# Side-chain swaps in an antibody Fv against a helix-turn-helix protein

The target is a helix-turn-helix domain protein from Eubacteriales.

Target sequence: MQRRETAWERVPVVMDLSYAAILLGVSLDRLRKLAQRGEFPAFKVGKLWRVNKTDMLFYIQKQVKTS

Starting Fv, with VH and VL each numbered sequentially: VH: QVQLPESGPRLVKPSETLSLTCSVSGEKIGKGFKLWTWIRQHPGKGLEWIGNILRRGLAFYSPSLKTRLTISIDTSKNQFYLRLNSATAADTAVYYCARHGKNSGDDDDGTYAMDVWGQGTTVTVSS VL: DIVMTQSPLSLPVTPGEPASISCRSSQSYVLPNGKNLIDWYLQKPGQSPQLLIYLASNRASGVPDRFSGSGSGTYFTLKISRVEAEDVGVYYCMQSPIELSTFGQGTKVEIK

The predicted pose of the binder on its target:
């Protein structure tokens, strides 16, 4: 069946890493490892990873590939 | 090679929903971070971006259409879709689907734009 | 809202002469690596649009080297060094961020 869309306007200004992983279609483990290596634009508040909407947008823009 | 034929009813009555399908061949839409895009062109006018969608359903919509617009994706059918509710004569246009992305490969400077377009399908909204 | 303004909107040319089209954006969009998300497309009569230039200055595959793009910030230019008859059609610039892409109005290039 068709996947339900999530309109970008409804994405929060700051999100946790698990929500970012859902939107990107990657596992949380993979995204956490990318964040730990500085390859995904997340930041920590205490021990929790957070993602700014603007940084996620630039990440997606940079990752757009043809194959 | 990659092709993006558009399909759907060519005539839509006012107030009904305009529904189109883009059928992608030569590439799996469920792979990578490509944005699957809808664009339209009114008779005698320029191009207007409608919106796009990522493989898992994250969608970006034109502000002028967003209240009536849904873009959706079905990776198992290798298709993505346009629905525009409450159609009016102002929605009469040629509708194109396109792939927005860059070549995967060794550097970041590959093609980074709408490099593959469908042939377009004309939709007329008329009573 | 982003507005992309092309000039001129109509450009009659004689084959063999140069042509230049400008595009101004109401707001700059620059990637963190400094690249400008500006594309140029050509729509030949009766055809779908085709990509000419991406990231302001990069020619797409198969595009002749008589086409060149330049500019930064909010002002961009497409140049054709020697117009050929096959170059007629409508040229569009686009500022292409994925969350809100915006086309210019188009510039119709036609012979004489």
């Amino acid at each position: 069946m068709q996947r339900r869309e999530t309109a970008w306007e409804r994405v929060p200004v700051v999100m946790d890493l698990s929500y970012a992983a859902i939107l990107l279609g990657v596992s949380l483990d993979r995204l956490r490892k990318l964040a730990q290596r500085g390859e995904f634009p997340a930041f920590k508040v205490g021990k929790l990873w957070r993602v700014n909407k603007t940084d996620m947008l630039f990440y997606i823009q940079k990752q757009v590939k043809t194959s | 090679q990659v092709q993006l034929p558009e399909s759907g009813p060519r005539l839509v009555k006012p107030s009904e929903t305009l529904s189109l399908t883009c059928s992608v061949s030569g590439e799996k839409i469920g792979k990578g971070f490509k944005l699957w895009t809808w664009i339209r062109q009114h008779p005698g006018k320029g191009l207007e971006w409608i919106g796009n969608i990522l493989r898992r359903g994250l969608a970006f919509y034109s502000p002028s259409l967003k209240t009536r617009l849904t873009i959706s994706i079905d990776t198992s059918k290798n298709q993505f879709y346009l629905r525009l509710n409450s159609a009016t004569a102002a929605d009469t246009a040629v509708y194109y689907c396109a792939r927005h992305g860059k070549n995967s490969g060794d550097d970041d400077d590959g093609t980074y734009a709408m490099d593959v377009w469908g042939q377009g399908t004309t939709v007329t909204v008329s009573s | 809202d982003i507005v992309m303004t092309q000039s001129p909107l109509s450009l009659p040319v004689t084959p063999g002469e140069p042509a230049s089209i400008s595009c101004r954006s109401s707001q700059s969009y620059v990637l963190p690596n400094g690249k400008n998300l500006i594309d140029w497309y050509l729509q030949k009569p009766g055809q779908s649009p085709q990509l000419l230039i991406y990231l302001a200055s990069n020619r797409a595959s198969g595009v002749p080297d008589r086409f060149s793009g330049s500019g930064s910030g909010t002002y961009f230019t497409l140049k054709i060094s020697r117009v050929e008859a096959e170059d007629v059609g409508v040229y569009y610039c686009m500022q292409s961020p994925i969350e809100l892409s915006t086309f210019g109005q188009g510039t119709k290039v036609e012979i004489k």

Every structure and every change in binding described here is a computed prediction, not a measurement.

## 1. VH F33T+F60W with VL P97N

In the starting design, our first parent, VH Phe33 rests on target Leu24 and Gln63, VH Phe60 meets target Trp8 and Leu57, and VL Pro97 grazes target Gln61. These swaps are predicted to weaken binding greatly.

VH Trp60 additionally reaches target Ile60, but VH Thr33 loses target Leu24. A small polar side chain probably cannot cover that leucine as a ring does.

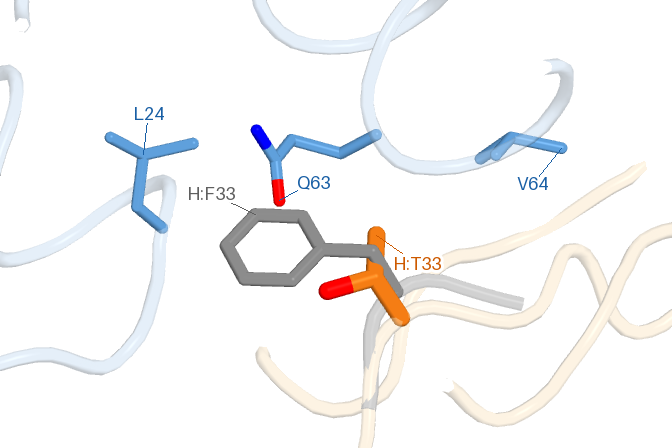
VH F33T near target Leu24, Gln63 and Val64, with the old side chain gray, the new one orange and target residues blue. Throughout, dashed lines are the polar contacts of just the one model drawn; only those that persist from model to model count as bonds in the text.

## 2. VH L35F+S104R with VL L37R

VH Leu35, VH Ser104 and VL Leu37 touch target Val64, Lys65 and Gln61, respectively. The predicted effect on binding is negative.

VH Phe35 moves to target Ile60, neither arginine makes a firm contact, and VL Ile98 loses target Leu57 and Ile60. The larger side chains may disturb the fit along this helix.

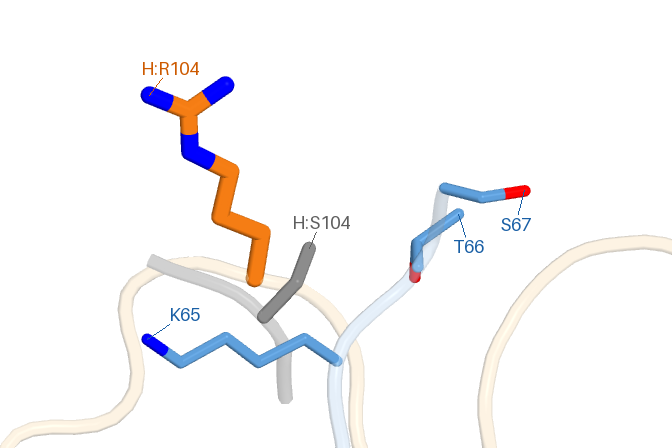
VH S104R beside target Lys65, Thr66 and Ser67.

## 3. VH F33L+Y61F

VH Phe33 covers target Leu24 and Gln63, while VH Tyr61 hydrogen-bonds to target Glu5 and touches Ala7. For modelled binding, the pair is detrimental.

VH Leu33 keeps only target Leu24, and VH Phe61, lacking a hydroxyl, loses target Glu5. Either loss could contribute.

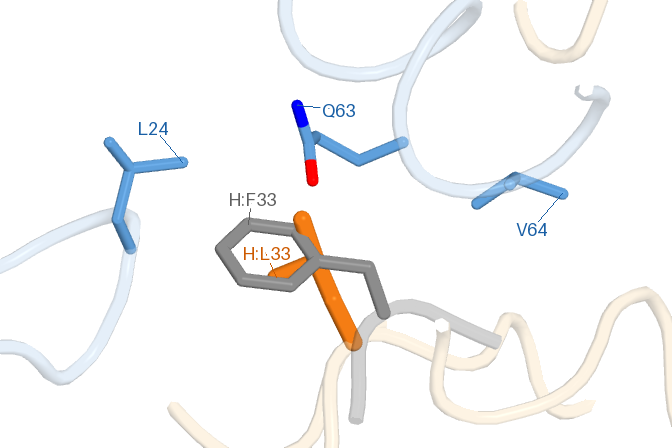
VH F33L with target Leu24, Gln63 and Val64.

## 4. VH K34Y+S104Y with VL I98S

VH Lys34 skims target Val64 and Ser67, and VH Ser104 touches target Lys65. VL Ile98 sits against target Leu57, Ile60 and Gln61, its backbone hydrogen-bonded to the last. The swaps sharply weaken computed binding.

The pose shifts, neither tyrosine finds a firm partner, and VL Ser98 only brushes the helix. Losing isoleucine's hydrophobic bulk is a plausible cause.

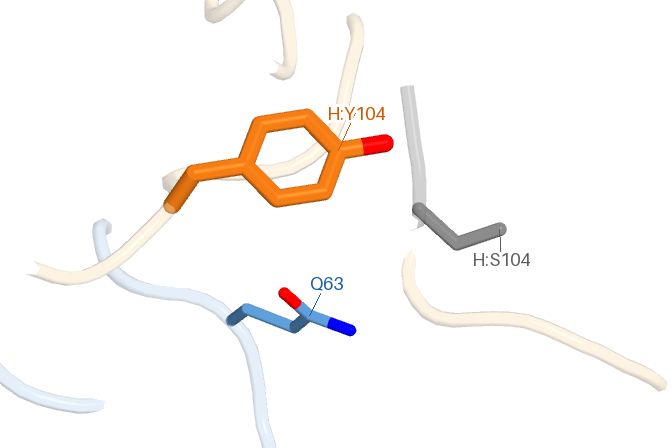
VH S104Y and target Gln63, with the old binder overlaid on the new pose.

## 5. VH A59T+A113Y

VH Ala59 touches target Glu5 and pairs, backbone to backbone, with target Thr6 and Trp8. VH Ala113 has no stable contact. The predicted effect on binding is positive, and this design becomes the parent.

VH Thr59 keeps the pairing and adds a hydrogen bond to the target Thr6 backbone, while VH Tyr113 grazes target Lys65. Threonine suits an extended backbone, so it may reinforce the pairing. However, the pose also shifts, and neither swap is tested alone.

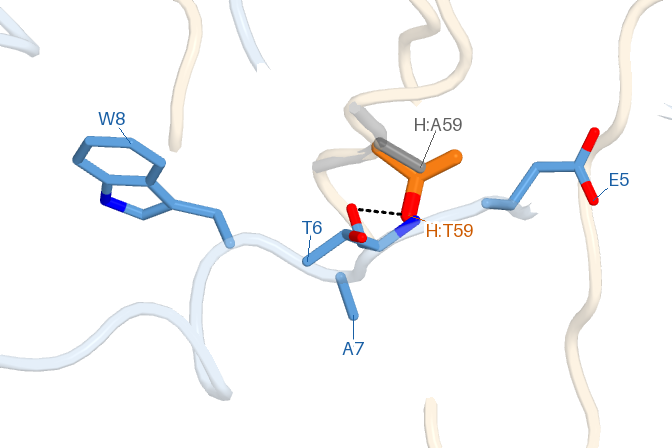
VH A59T alongside target Glu5, Thr6, Ala7 and Trp8.

## 6. VH R56Y with VL L37Y+I98V

VH Arg56 lies against target Gly25, VL Leu37 against target Gln61, and VL Ile98 against target Leu57, Ile60 and Gln61. The combination is predicted to be detrimental to binding.

In a shifted pose, both tyrosines keep the old partners, but VL Val98 retains only target Gln61. Valine, one carbon smaller, may be too short to reach the hydrophobic patch.

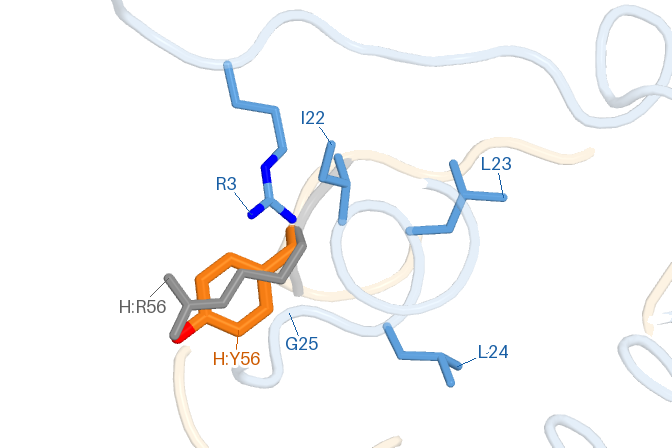
VH R56Y near target Arg3, Leu24 and Gly25.

## 7. VH G57R+T111Y with VL Y29Q

VH Gly57 pairs with the target Thr6 backbone, VH Thr111 has no regular partner, and VL Tyr29 skims target Phe58. The swaps leave predicted binding about as it is, so the parent stays.

VH Arg57 adds hydrogen bonds to target Arg4 and Thr6, and VH Tyr111 bonds to the target Lys65 backbone. Lost contacts at VH Arg56, Leu58 and Ile73 may offset these gains.

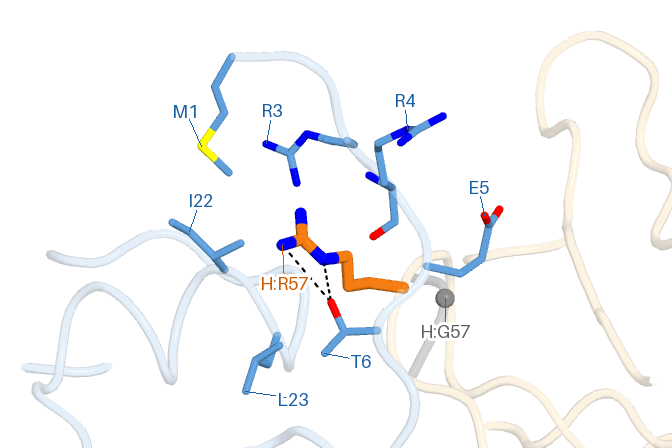
VH G57R among target Arg4, Glu5, Thr6 and Leu23.

## 8. VH F33L+F60V with VL L37I

VH Phe33 contacts target Leu24 and Gln63, VH Phe60 target Trp8, and VL Leu37 target Gln61. The computed effect on binding is strongly negative.

No reliable pose emerges, so the new contacts are unknown. Removing both aromatic rings may take away too much packing surface.

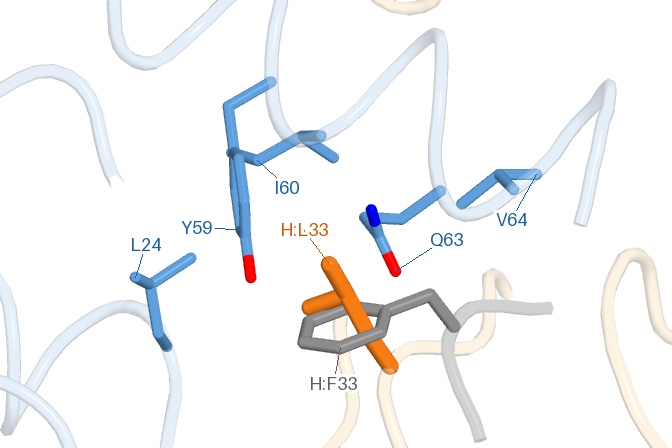
VH F33L with target Leu24, Tyr59, Ile60, Gln63 and Val64.

## 9. VH F33W+G57I with VL P32R

VH Phe33 rests on target Leu24 and Gln63, VH Gly57 offers target Thr6 only its backbone, and VL Pro32 brushes target Phe58. For predicted binding, the set is beneficial, and it becomes the parent.

VH Trp33 extends its coverage to target Tyr59 and Val64. VH Ile57 keeps the backbone bond and reaches target Leu23. VL Arg32 lies on target Phe58 and forms a salt bridge with target Asp55. Broader hydrophobic coverage and complementary charge could both help, though their shares cannot be separated.

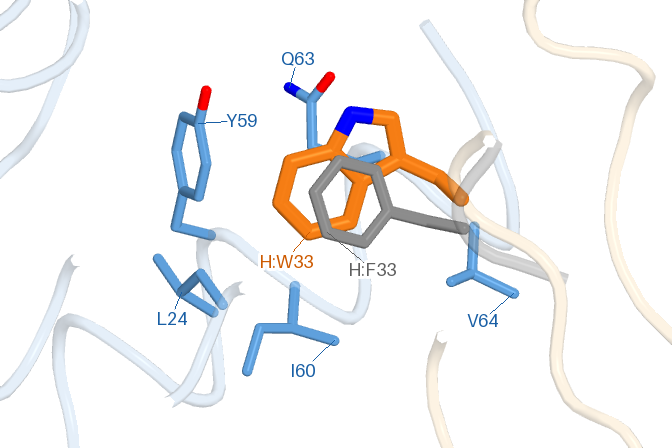
VH F33W facing target Leu24, Tyr59, Ile60, Gln63 and Val64.

## 10. VH L54V with VL N33D+L55Q

VH Leu54 touches target Ile60, VL Asn33 grazes target Thr66, and VL Leu55 leans on target Lys65. Modelled binding is essentially unchanged, and the parent is kept.

VH Val54 still reaches target Ile60, VL Asp33 forms a salt bridge with target Lys62, and VL Gln55 bonds to the target Lys65 backbone. Meanwhile VH Tyr113 loses target Val64 and VL Ser96 its hydrogen bond to target Lys65, suggesting an even trade.

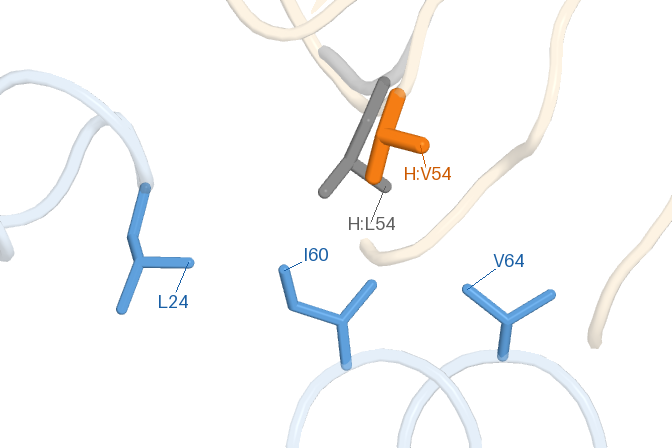
VH L54V near target Leu24, Ile60 and Val64.

## 11. VH L58F with VL R32L+E99D

VH Leu58 nestles against target Trp8 and Leu23, VL Arg32 engages target Asp55 and Phe58, and VL Glu99 touches target Leu57. The predicted effect on binding is strongly negative.

VL Asp99 keeps its contact, but VL Leu32 loses both partners. VH Phe58 touches more of the target, yet VH Leu54, Arg55 and Ile57 each give up a contact. The ring may crowd its neighbours, compounding the loss of the salt bridge.

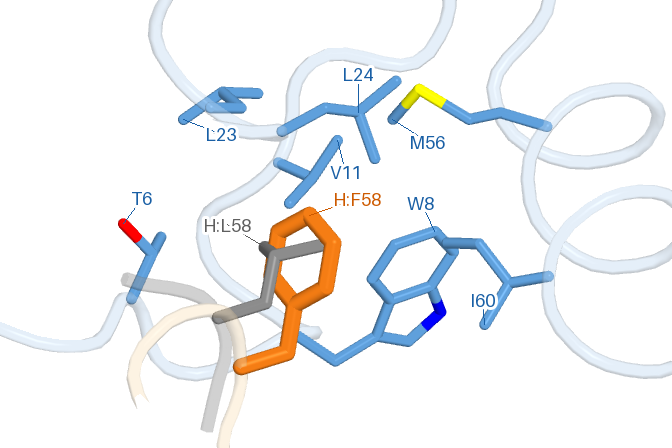
VH L58F among target Trp8, Val11, Leu23, Leu24 and Ile60.

## 12. VH L35Y+L54D with VL P97F

VH Leu35 and Leu54 meet target Val64 and Ile60, respectively, and VL Pro97 skims target Gln61. For computed binding, these swaps are highly detrimental.

The pose is too uncertain to read. Aspartate beside hydrophobic target Ile60 is one suspect, since burying an unpaired charge is costly, but the new rings might also clash.

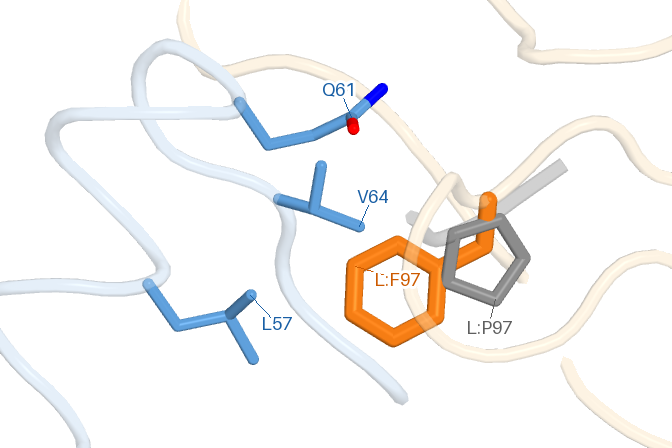
VL P97F with target Leu57, Gln61 and Val64.

## 13. VH W33Y+R55S

VH Trp33 spans target Leu24, Tyr59, Gln63 and Val64, and VH Arg55 hydrogen-bonds to the backbone of target Leu24 and Gly25. The pair is predicted to weaken binding.

VH Tyr33 misses target Val64, and VH Ser55 loses the hydrogen bonds. Both replacements may simply lack the reach.

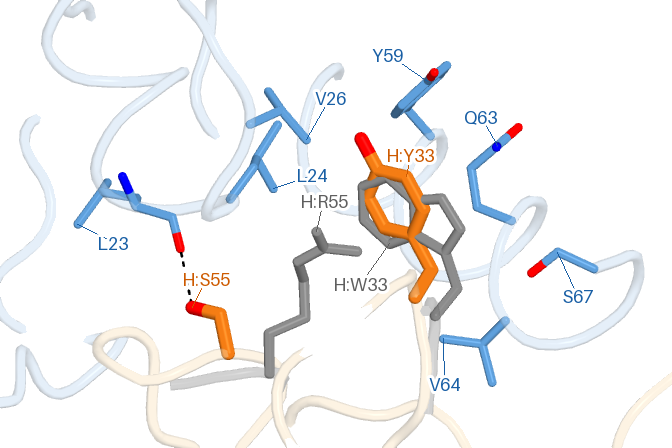
VH W33Y+R55S near target Leu24, Tyr59, Gln63 and Val64.

## 14. VH R55L+G101K with VL S96V

VH Arg55 bonds to the target backbone at Leu24 and Gly25, VH Gly101 grazes target Val64, and VL Ser96 hydrogen-bonds to target Lys65. The modelled effect on binding is large and negative.

VH Leu55 merely rests on target Leu24, VH Lys101 finds no partner, and VL Val96 loses target Lys65. VH Leu35 and Tyr113 also leave target Val64. Nonpolar side chains cannot replace the hydrogen bonds, which probably explains part of the drop.

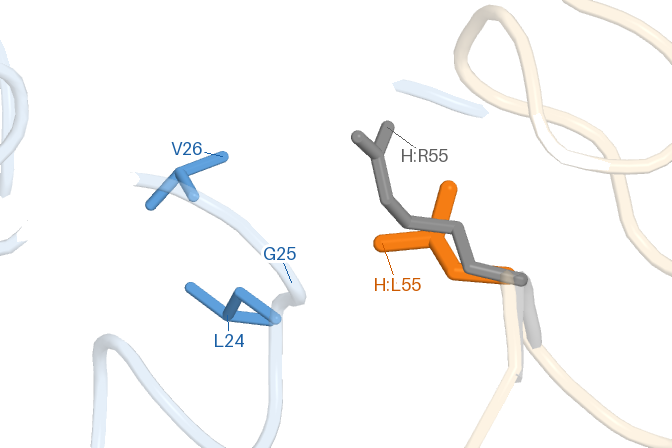
VH R55L beside target Leu24, Gly25 and Val26.

## 15. VH R55K+K102P with VL N33D

VH Arg55 bonds to the target backbone at Leu24 and Gly25, VH Lys102 touches target Ser67, and VL Asn33 brushes target Thr66. For predicted binding, the swaps are beneficial, and they are carried forward.

VH Lys55 keeps the bond to target Leu24, VH Pro102 settles on target Val64, and VL Asp33 has no lasting contact. Nearby, VL Lys35 gains a hydrogen bond to target Ser67. Proline may stiffen its loop while adding hydrophobic contact, but its contribution is not isolated.

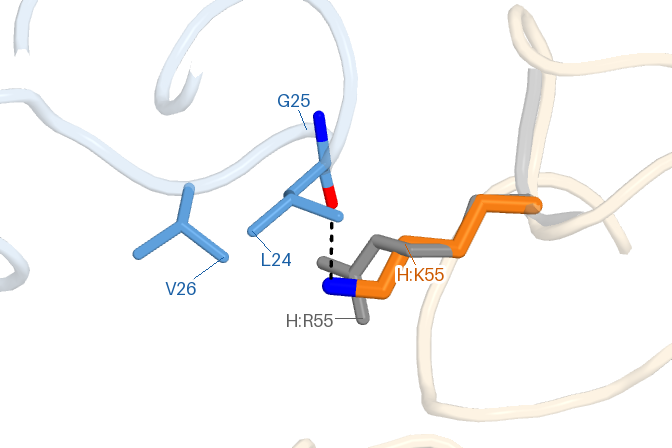
VH R55K beside target Leu24, Gly25 and Val26.

## 16. VH I57K with VL Y29H

VH Ile57 pairs with the target Thr6 backbone and touches target Ile22 and Leu23, while VL Tyr29 has no stable contact. The swaps weaken predicted binding.

VH Lys57 gains target Arg4 but loses target Ile22, VL His29 stays unengaged, and VL Lys35 loses target Ser67. The new contact may not repay these losses.

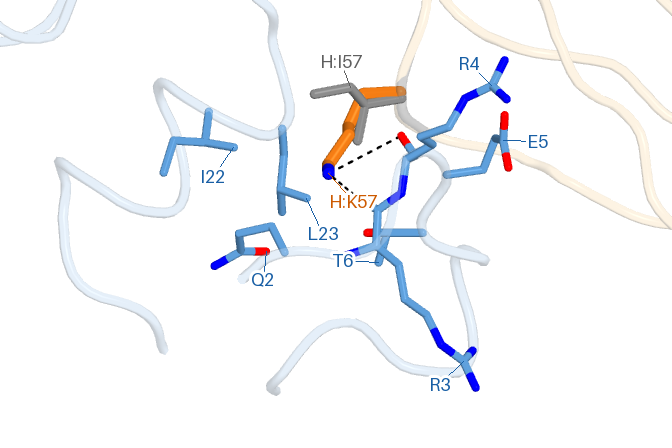
VH I57K near target Arg4, Thr6, Ile22 and Leu23.

## 17. VH I57R with VL Y54W

VH Ile57 again starts against target Thr6, Ile22 and Leu23, and framework residue VL Tyr54 skims target Thr66. The predicted effect on binding is about neutral, so the parent stays.

VH Arg57 loses target Ile22 but adds hydrogen bonds to target Arg4 and Thr6. VL Trp54 covers target Lys65 through Ser67, while VH Thr59, VH Tyr113 and VL Lys35 each lose a contact. Gains and losses appear to cancel.

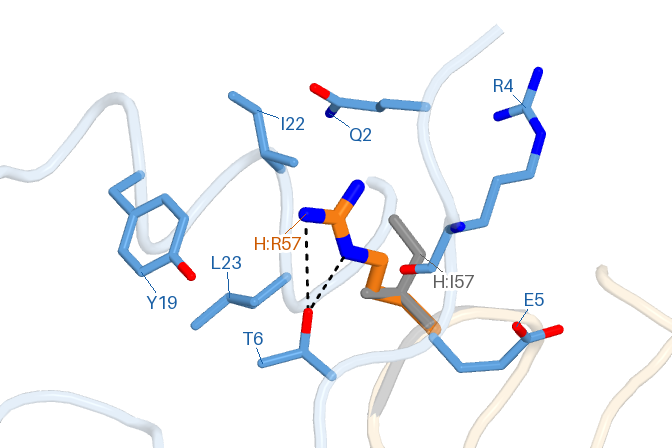
VH I57R near target Arg4, Glu5, Thr6, Ile22 and Leu23.

## What the target wants from a binder

Design 15 is the best overall, with predicted binding far better than the start. It carries VH F33W+R55K+G57I+A59T+K102P+A113Y and VL P32R+N33D.

Final sequence: VH: QVQLPESGPRLVKPSETLSLTCSVSGEKIGKGWKLWTWIRQHPGKGLEWIGNILKRILTFYSPSLKTRLTISIDTSKNQFYLRLNSATAADTAVYYCARHGPNSGDDDDGTYYMDVWGQGTTVTVSS VL: DIVMTQSPLSLPVTPGEPASISCRSSQSYVLRDGKNLIDWYLQKPGQSPQLLIYLASNRASGVPDRFSGSGSGTYFTLKISRVEAEDVGVYYCMQSPIELSTFGQGTKVEIK

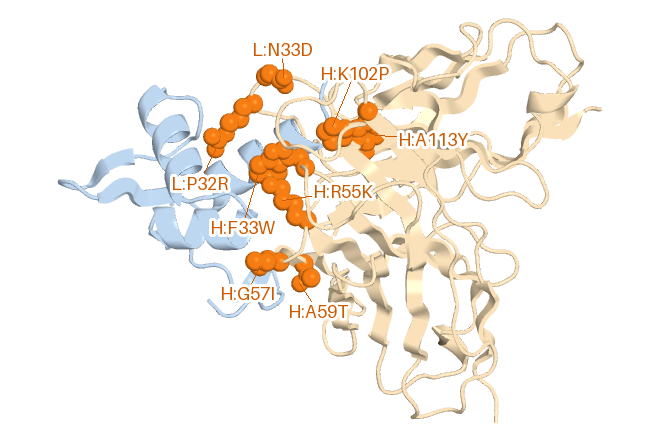
The final complex, with the target pale blue, the binder pale orange and side chains that differ from the start as orange spheres.

Because every design combines swaps, preferences at single positions are inferences. The predictions favor hydrophobic cover over target Leu24, Ile60 and Val64, supplied by tryptophan at VH 33, leucine at VH 35, leucine or valine at VH 54, proline at VH 102, tyrosine at VH 113 and isoleucine at VL 98.

They also favor backbone pairing with target Thr6 and Trp8 through VH 57 and 59, with isoleucine at the first (arginine appears tolerated) and threonine at the second. VH Leu58 and Phe60 flank target Trp8. Among polar contacts, they favor a long hydrogen-bond donor, lysine or arginine, at VH 55 for the target Leu24 backbone, arginine at VL 32 for target Asp55, and serine at VL 96 for target Lys65.

The predictions disfavor designs that shrink VH 33 or VL 98, remove those polar partners, put aspartate at VH 54, replace VL Leu37, or place rings at VH 35 or 58. Extra contacts at one position seem to offer little when neighbouring residues lose theirs.